Q: What is the target?

A: It is a transposase IS200-like domain-containing protein from Chloroflexota, possibly a single domain of it.

Q: The target sequence is MNGRDISRPYKHRVISQSSIFERGALCLNDQTNFPKRKSPRLVGYDYAREGAYSITVCTHERINHFGQITNGIMYLNAIGMIVNTCWNEIPIHYPSVELDAFVIMPNHLHGILVFDDLVSVSAHSRSLGVIVSTFKAAVTRRIAKLTLTEPPTRLWQRNYYDHIIRNEADLNRIREYVMSNPERWQEDRFYGM

The starting binder, a 63-residue minibinder, is MKMTKKEILEEMLEDFIFQLKQQIKQMEEEEENGELTPEIRESNIKNIIQSIDAIKDLKEKLQ

In silico complex, binder last:
Amino acid sequence: MNGRDISRPYKHRVISQSSIFERGALCLNDQTNFPKRKSPRLVGYDYAREGAYSITVCTHERINHFGQITNGIMYLNAIGMIVNTCWNEIPIHYPSVELDAFVIMPNHLHGILVFDDLVSVSAHSRSLGVIVSTFKAAVTRRIAKLTLTEPPTRLWQRNYYDHIIRNEADLNRIREYVMSNPERWQEDRFYGM
Amino acid sequence: MKMTKKEILEEMLEDFIFQLKQQIKQMEEEEENGELTPEIRESNIKNIIQSIDAIKDLKEKLQ
């Protein structure tokens, strides 16, 4: 699994600011957005004890609030762009957390959060709940602030799904799942028109 | 733009206050619509308490 990641030539996948803006929202979930930050500080990381987590956060009733997928490519709308911004701000609010792979789908997102502190799994679970809650709150408030409209009362499905990542092979498998999600949208358990 | 630690905490506090208002409004709507099952009520209360605890913690850090 890991050899696959390091052996790939990525020259065509280097993301640039001009490429993203020239495509507008089209490029936010392009495969060139695959995590640029390889995690050198994950070398020697005890995944079973230190807490890397896969997170899924869904919209209420699977309503496609964040955009649409055409030909395997996710096209973010204005709300989807707010979600992207707020997700990337998580480490600013919680400096002990690093972001790994993530993807925004029309009605949900998948992301990997990695704690770099040495606290218990139960402490990470409590912190994870607060982090996801902060993220949801920021999105909803920013919709109101930037659009000058009332956000939907029920933007988010309550709670979220999480999965503890127990080793590097699991991490790499989940990374691949996350990044290939737009191509497999019609097969997705959350699929809806 | 770099935000100060105080500005970050203030933004988080505003986010949680906004969220608490949304959570209460959602529970009121679910009650009015007959959708407030015991399971949904318990989940809502847990999430509301989490928001209140976050607000309290953030206010203490801002003092």

Where do they meet?

A: The site spans the target's helical residues around His93 and from Gly129 to Ala144, plus loop residues including Tyr94, Arg154 and Arg158. The binder lies against it mainly through its first helix. All structures and outcomes here are model predictions, plausible but untested by experiment.

Q: Compare the M12F, D15I, Q22S mutant with the starting design, our parent sequence: which is predicted to bind more tightly?

A: The parent, by far. In the first helix, Met12 packs against the target's His93 and Tyr94, Asp15 forms a salt bridge with its Arg141, and Gln22 touches its Thr140. The mutant has no reliable pose. Isoleucine cannot pair with arginine, but the blame cannot be assigned to one substitution.

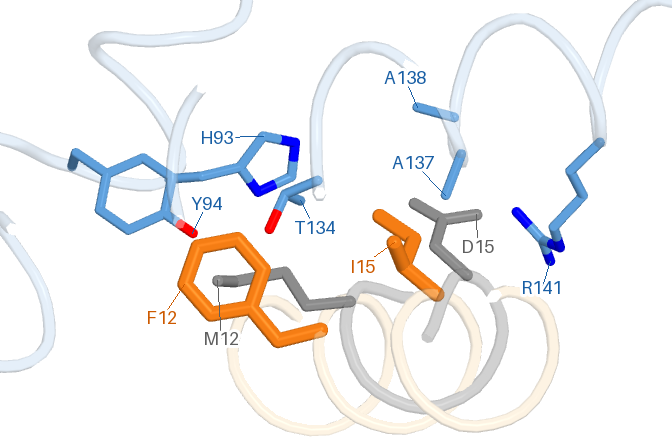
M12F and D15I near the target's His93, Tyr94 and Arg141, with old side chains gray, new ones orange and target residues blue. The close-ups each come from a single predicted structure, whose polar contacts are dashed; the text follows the consensus of the predictions, so the two can differ.

Q: Would S51N make a stronger or a weaker candidate?

A: Much weaker, it seems. Ser51, in the second helix, only grazes the target's Ser133, yet asparagine leaves the model unable to place the binder confidently. So faint a contact does not explain the loss.

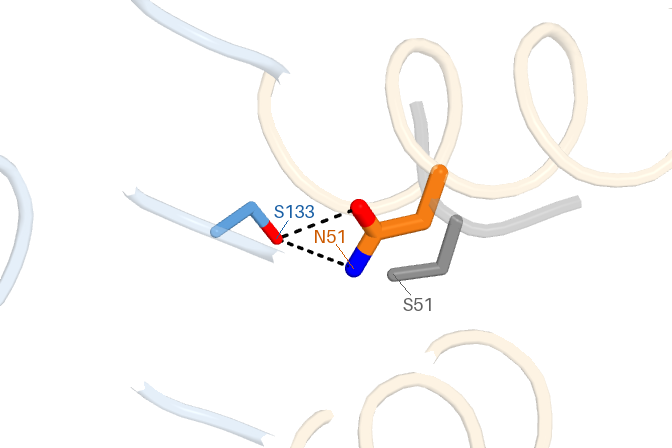
S51N beside the target's Ser133.

Q: Is the F18Y, K25Y, S43A mutant expected to bind worse?

A: Yes, far worse. Phe18 rests on the target's Thr140, Arg141, Ala144 and Pro151, Lys25 leans on its Thr153, and Ser43, in the second helix, brushes its Arg158 and Asn159. No dependable pose emerges, and the individual effects cannot be separated.

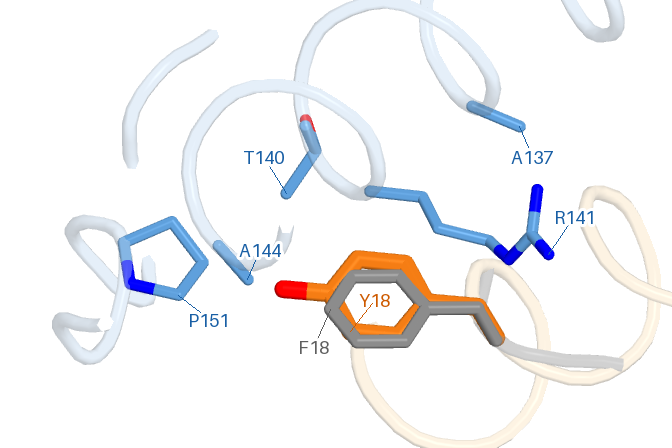
F18Y, laid onto the earlier pose, near the target's Thr140, Arg141, Ala144 and Pro151.

Q: In the model, does F16H tighten or loosen the complex?

A: It tightens it greatly, and this mutant becomes the parent sequence. Phe16, in the first helix, packs against the target's Ser133 and Thr134. Histidine keeps a ring against Thr134 and adds a hydrogen bond to it, which probably suits this hydroxyl-bearing patch better.

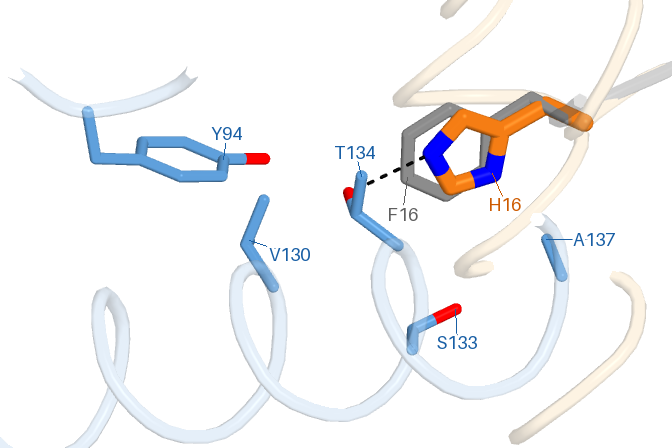
F16H beside the target's Ser133 and Thr134.

Q: What's the predicted verdict on I40K?

A: Strongly unfavourable. Ile40, in the second helix, packs against the target's Arg158. Lysine does too, but a positive charge is plausibly unwelcome beside arginine. The binder's Lys25 also loses a salt bridge with the target's Glu150.

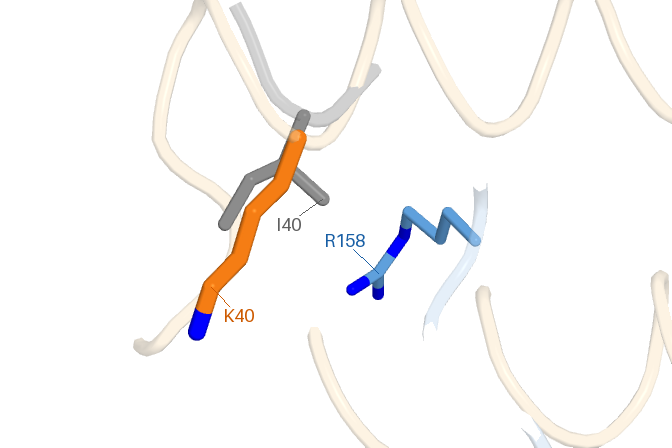
I40K beside the target's Arg158.

Q: Which does the model expect to bind more tightly, the D15S mutant or the parent sequence?

A: The parent, by a wide margin. Asp15 sits over the target's Ala137 and Ala138 and pairs with its Arg141. Short, neutral serine keeps only the Ala137 contact, so the missing salt bridge is a likely cause.

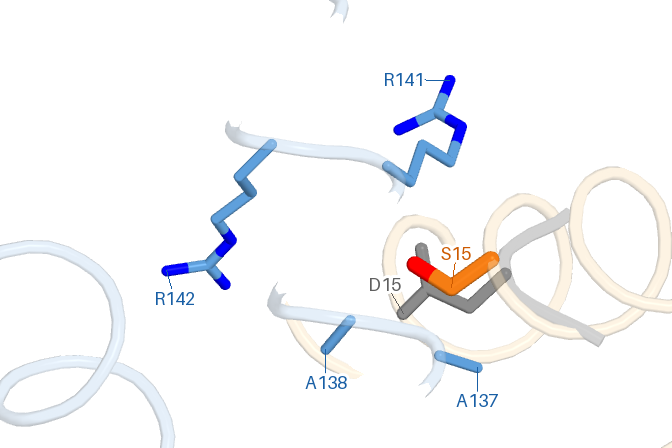
D15S near the target's Ala137, Ala138 and Arg141.

Q: Would D15Q, Q26W and N44E together make a stronger or a weaker candidate?

A: Far weaker, it appears, with no trustworthy pose. The substitutions remove Asp15's charge, replace Gln26 where it packs on the target's Arg154, and replace Asn44, which hydrogen-bonds to its Arg158. Losing the charge may suffice, but none is isolated here.

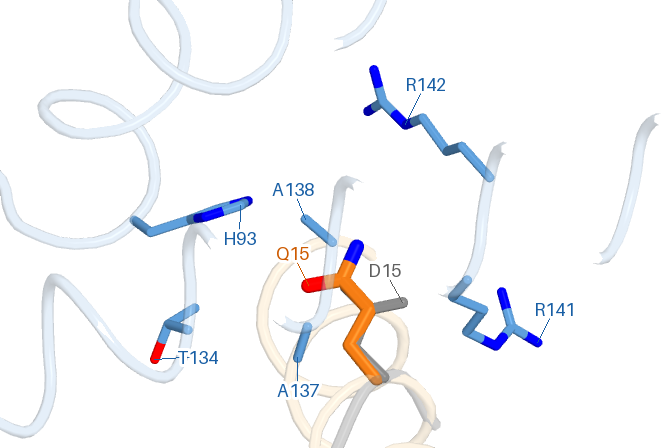
D15Q near the target's Ala137, Ala138 and Arg141.

Q: Is F18Y on its own predicted to bind worse?

A: No, better, and it joins F16H in the parent sequence. Tyrosine covers the same target residues as phenylalanine: Thr140, Arg141, Ala144 and Pro151. Its hydroxyl may suit these partly polar surroundings, though no new hydrogen bond accounts for the gain. Lys25's salt bridge with the target's Glu150 disappears here too, so that pairing seems dispensable.

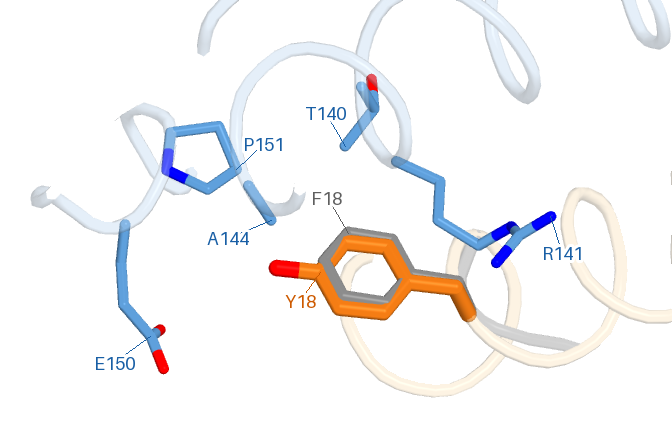
F18Y against the target's Thr140, Arg141, Ala144 and Pro151.

Q: Does E11K tighten or loosen the modelled complex?

A: It loosens it greatly. Glu11, early in the first helix, lies at the fringe of the target's Arg141, Arg142 and Lys145. Lysine finds a salt bridge with the target's Glu89 but brings positive charge close to Arg142, and repulsion may outweigh the new pairing.

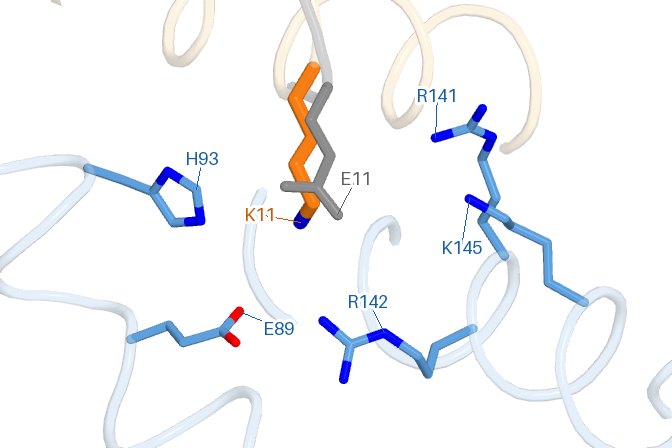
E11K among the target's Glu89, Arg141, Arg142 and Lys145.

Q: What's the model's verdict on K25Y, I49Q and S51H together?

A: Neutral, so the parent sequence stays. Tyr25 gives up lysine's contact with the target's Thr153, and position 49 has no lasting contact either way. His51 packs on the target's Val130 and hydrogen-bonds to its Ser133. The pose shifts, and the binder's His16 trades its hydrogen bond to Thr134 for one to the target's Tyr94. Gains and losses may cancel.

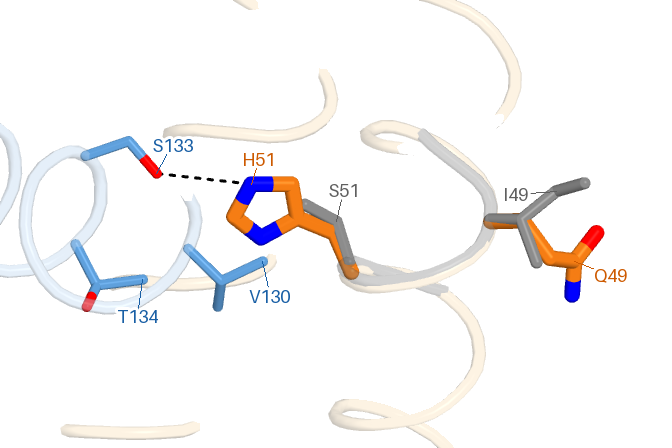
S51H and I49Q near the target's Val130, Ser133 and Thr134, with the old binder laid onto the new pose.

Q: With Tyr18 now in place, which is predicted to bind more tightly, the D15S mutant or the parent sequence?

A: The parent, again by far. Serine now touches the target's Arg141 as well as Ala137, but forms no salt bridge. Contact alone apparently cannot replace the charge.

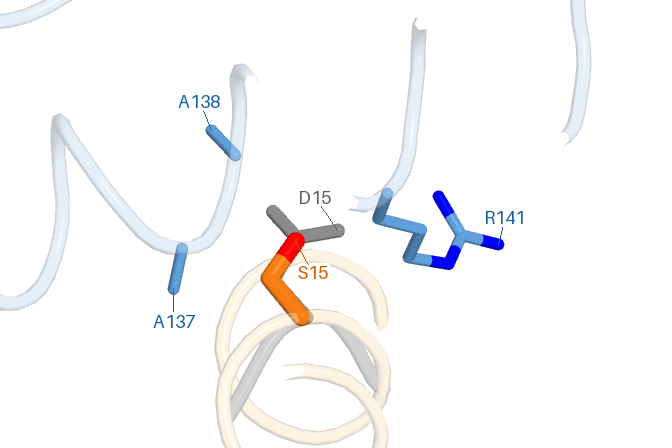
D15S beside the target's Ala137, Ala138 and Arg141.

Q: Would the E11N, M12H, E30K mutant be a stronger or a weaker candidate?

A: Much weaker, it seems, and the model cannot settle on a pose. Glu11 loses its charge, a polar ring replaces Met12 against the target's His93 and Tyr94, and Glu30, which pairs with its Arg158, turns positive. Any of these could contribute.

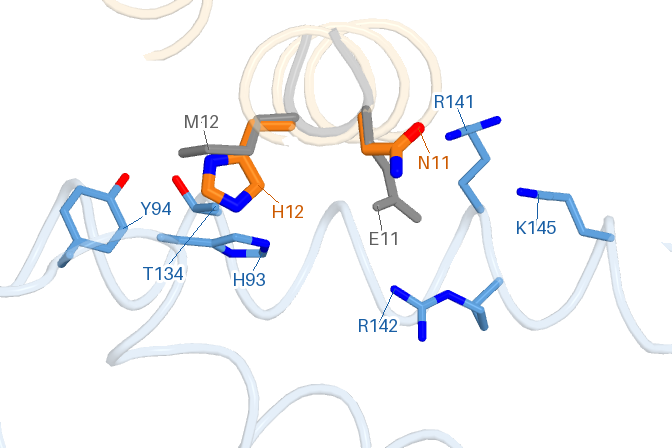
M12H and E11N, laid onto the earlier pose, near the target's His93, Tyr94 and Arg142.

Q: Is the E11L, Q26Y, E29L mutant expected to bind worse?

A: Yes, far worse. The binder adopts a different pose, with Leu11 on the target's Arg173 and Tyr177. Tyr26 leaves the target's Thr153 and Arg154 for its Asn159 and the backbone of Tyr160, while Leu29 loses glutamate's contact with Thr153. Removing acidic side chains may weaken the preference for the original, arginine-rich site.

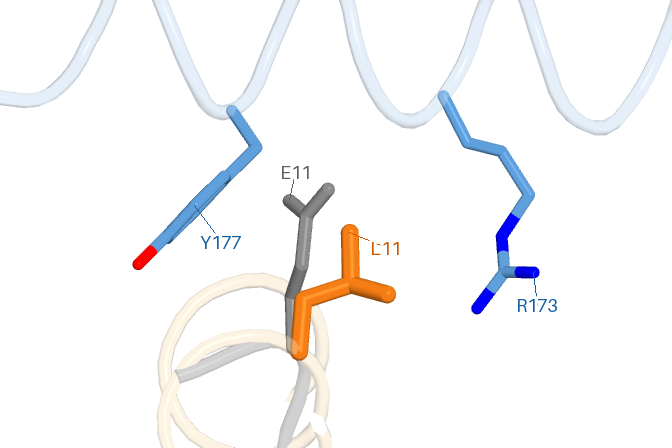
E11L near the target's Arg173 and Tyr177, with the old binder laid onto the new pose.

Q: In the model, do D15H, Y18F and Q22R tighten or loosen the complex?

A: They loosen it greatly. His15 hydrogen-bonds to the target's Arg141 in place of the salt bridge, and Phe18 no longer reaches its Pro151. Arg22 turns glutamine's faint contact into packing and hydrogen bonds to the backbone of the target's Pro152 and Thr153. These probably cannot offset losing Asp15 and Tyr18, each favoured in single substitutions.

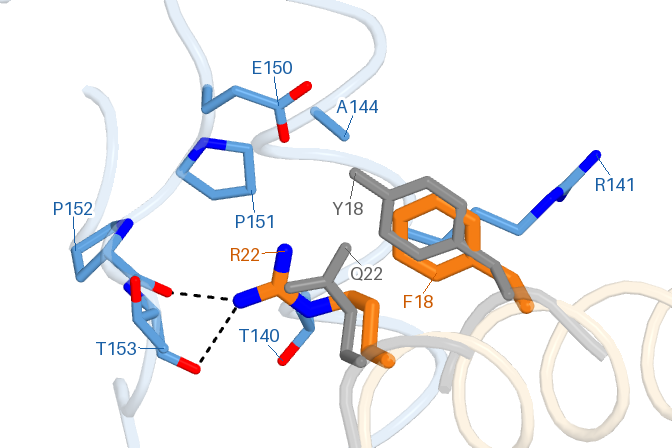
Y18F and Q22R near the target's Thr140, Arg141, Pro151, Pro152 and Thr153.

Q: What's the predicted verdict on E11D?

A: Strongly unfavourable. Aspartate keeps the charge and even forms a salt bridge with the target's Arg141, which glutamate only grazes. The contacts do not explain this, though aspartate's lower helix propensity might matter.

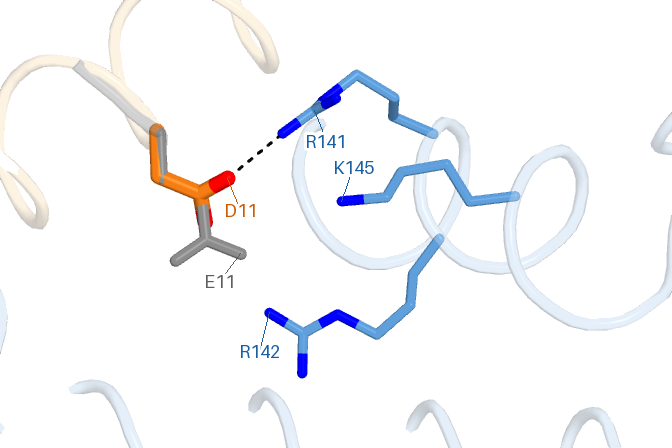
E11D near the target's Arg141, Arg142 and Lys145.

Q: Compare the Q26E mutant with the parent sequence: which has the tighter predicted binding?

A: The parent does. Gln26 packs against the target's Thr153 and Arg154, whereas glutamate keeps only Arg154 and forms no salt bridge. The binder's Glu30 gains that pairing instead, and its Glu29 loses contact with Thr153. Reduced packing on this loop may be the cost.

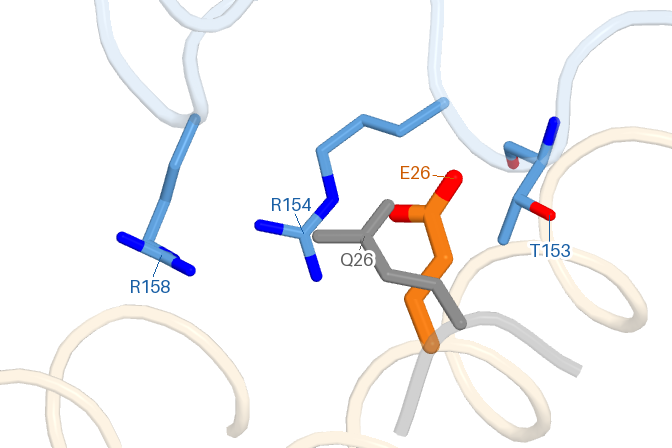
Q26E near the target's Thr153, Arg154 and Arg158.

Q: Would E30D make a stronger or a weaker candidate?

A: Far weaker, it seems. Aspartate, late in the first helix, keeps the salt bridge with the target's Arg158, but the pose shifts, costing Asp15, His16 and Tyr18 their contacts with the target's Ala137, Thr134 and Ala144, respectively. The shorter side chain may pull the binder over. A similar shift accompanies the neutral K25Y, I49Q, S51H mutant, however, so this is at best a partial explanation.

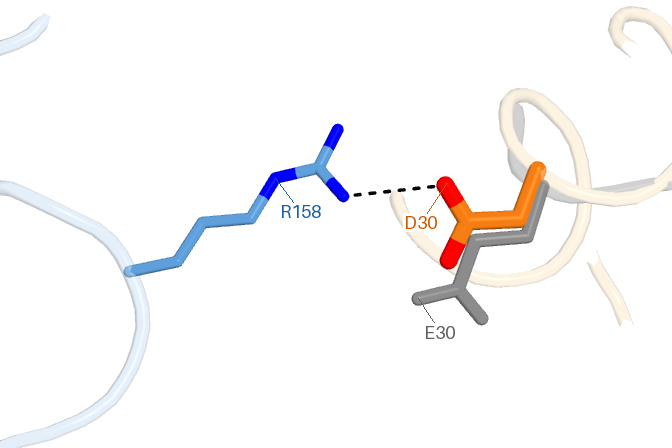
E30D beside the target's Arg158, with the old binder laid onto the new pose.

Q: Is the K25Y, Q26W, Q50I mutant predicted to bind worse?

A: No, far better, and it becomes the parent sequence. Tyr25 loses lysine's contact with the target's Thr153, while Trp26 packs on its Arg154, a good partner for a broad aromatic ring. In the second helix, Ile50 swaps glutamine's contacts with the target's Ser133 and Gly129 backbone for hydrophobic packing on Val130. The binder's Gln19 gains hydrogen bonds to the target's Ser133 and Ala137. The credit belongs to the combination.

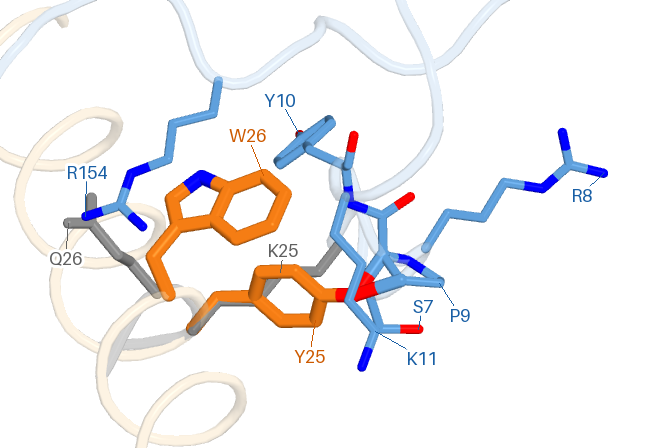
Q26W and K25Y near the target's Arg154 and Ser7 to Lys11, with the old binder laid onto the new pose.

Q: Which design comes out best overall?

A: That mutant, carrying F16H, F18Y, K25Y, Q26W and Q50I. It has a confidently modelled interface and is predicted to bind far better than the start. Its sequence is MKMTKKEILEEMLEDHIYQLKQQIYWMEEEEENGELTPEIRESNIKNIIISIDAIKDLKEKLQ

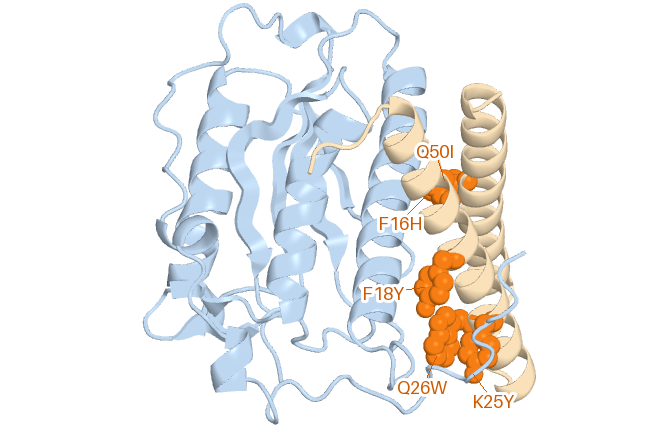
The final complex, with the target pale blue, the binder pale orange and the side chains that differ from the start as orange spheres.

Q: What does this target want from a binder?

A: The predictions favour a first helix with aspartate at 15 to pair with the target's Arg141, histidine at 16 to hydrogen-bond to its Thr134, and tyrosine at 18 across its Thr140, Arg141 and Ala144. Around these, the best design has Ile8 and Met12 packing on the target's Ile92 to Tyr94, Gln19 bonding to its Ser133, and Glu30 pairing with its Arg154 and Arg158. In the second helix, polar Ser43, Asn44 and Asn47 engage the target's Arg158 and Asn159. Aromatic Trp26 and hydrophobic Ile50 are favoured too, though only as a set with Tyr25.

The predictions argue against removing the charge at 15, placing lysine at 11 or 40 near the target's arginines, and putting glutamate at 26 or asparagine at 51. They also disfavour shortening Glu11 or Glu30 to aspartate: the same charge, even with a salt bridge, does not make an equivalent side chain.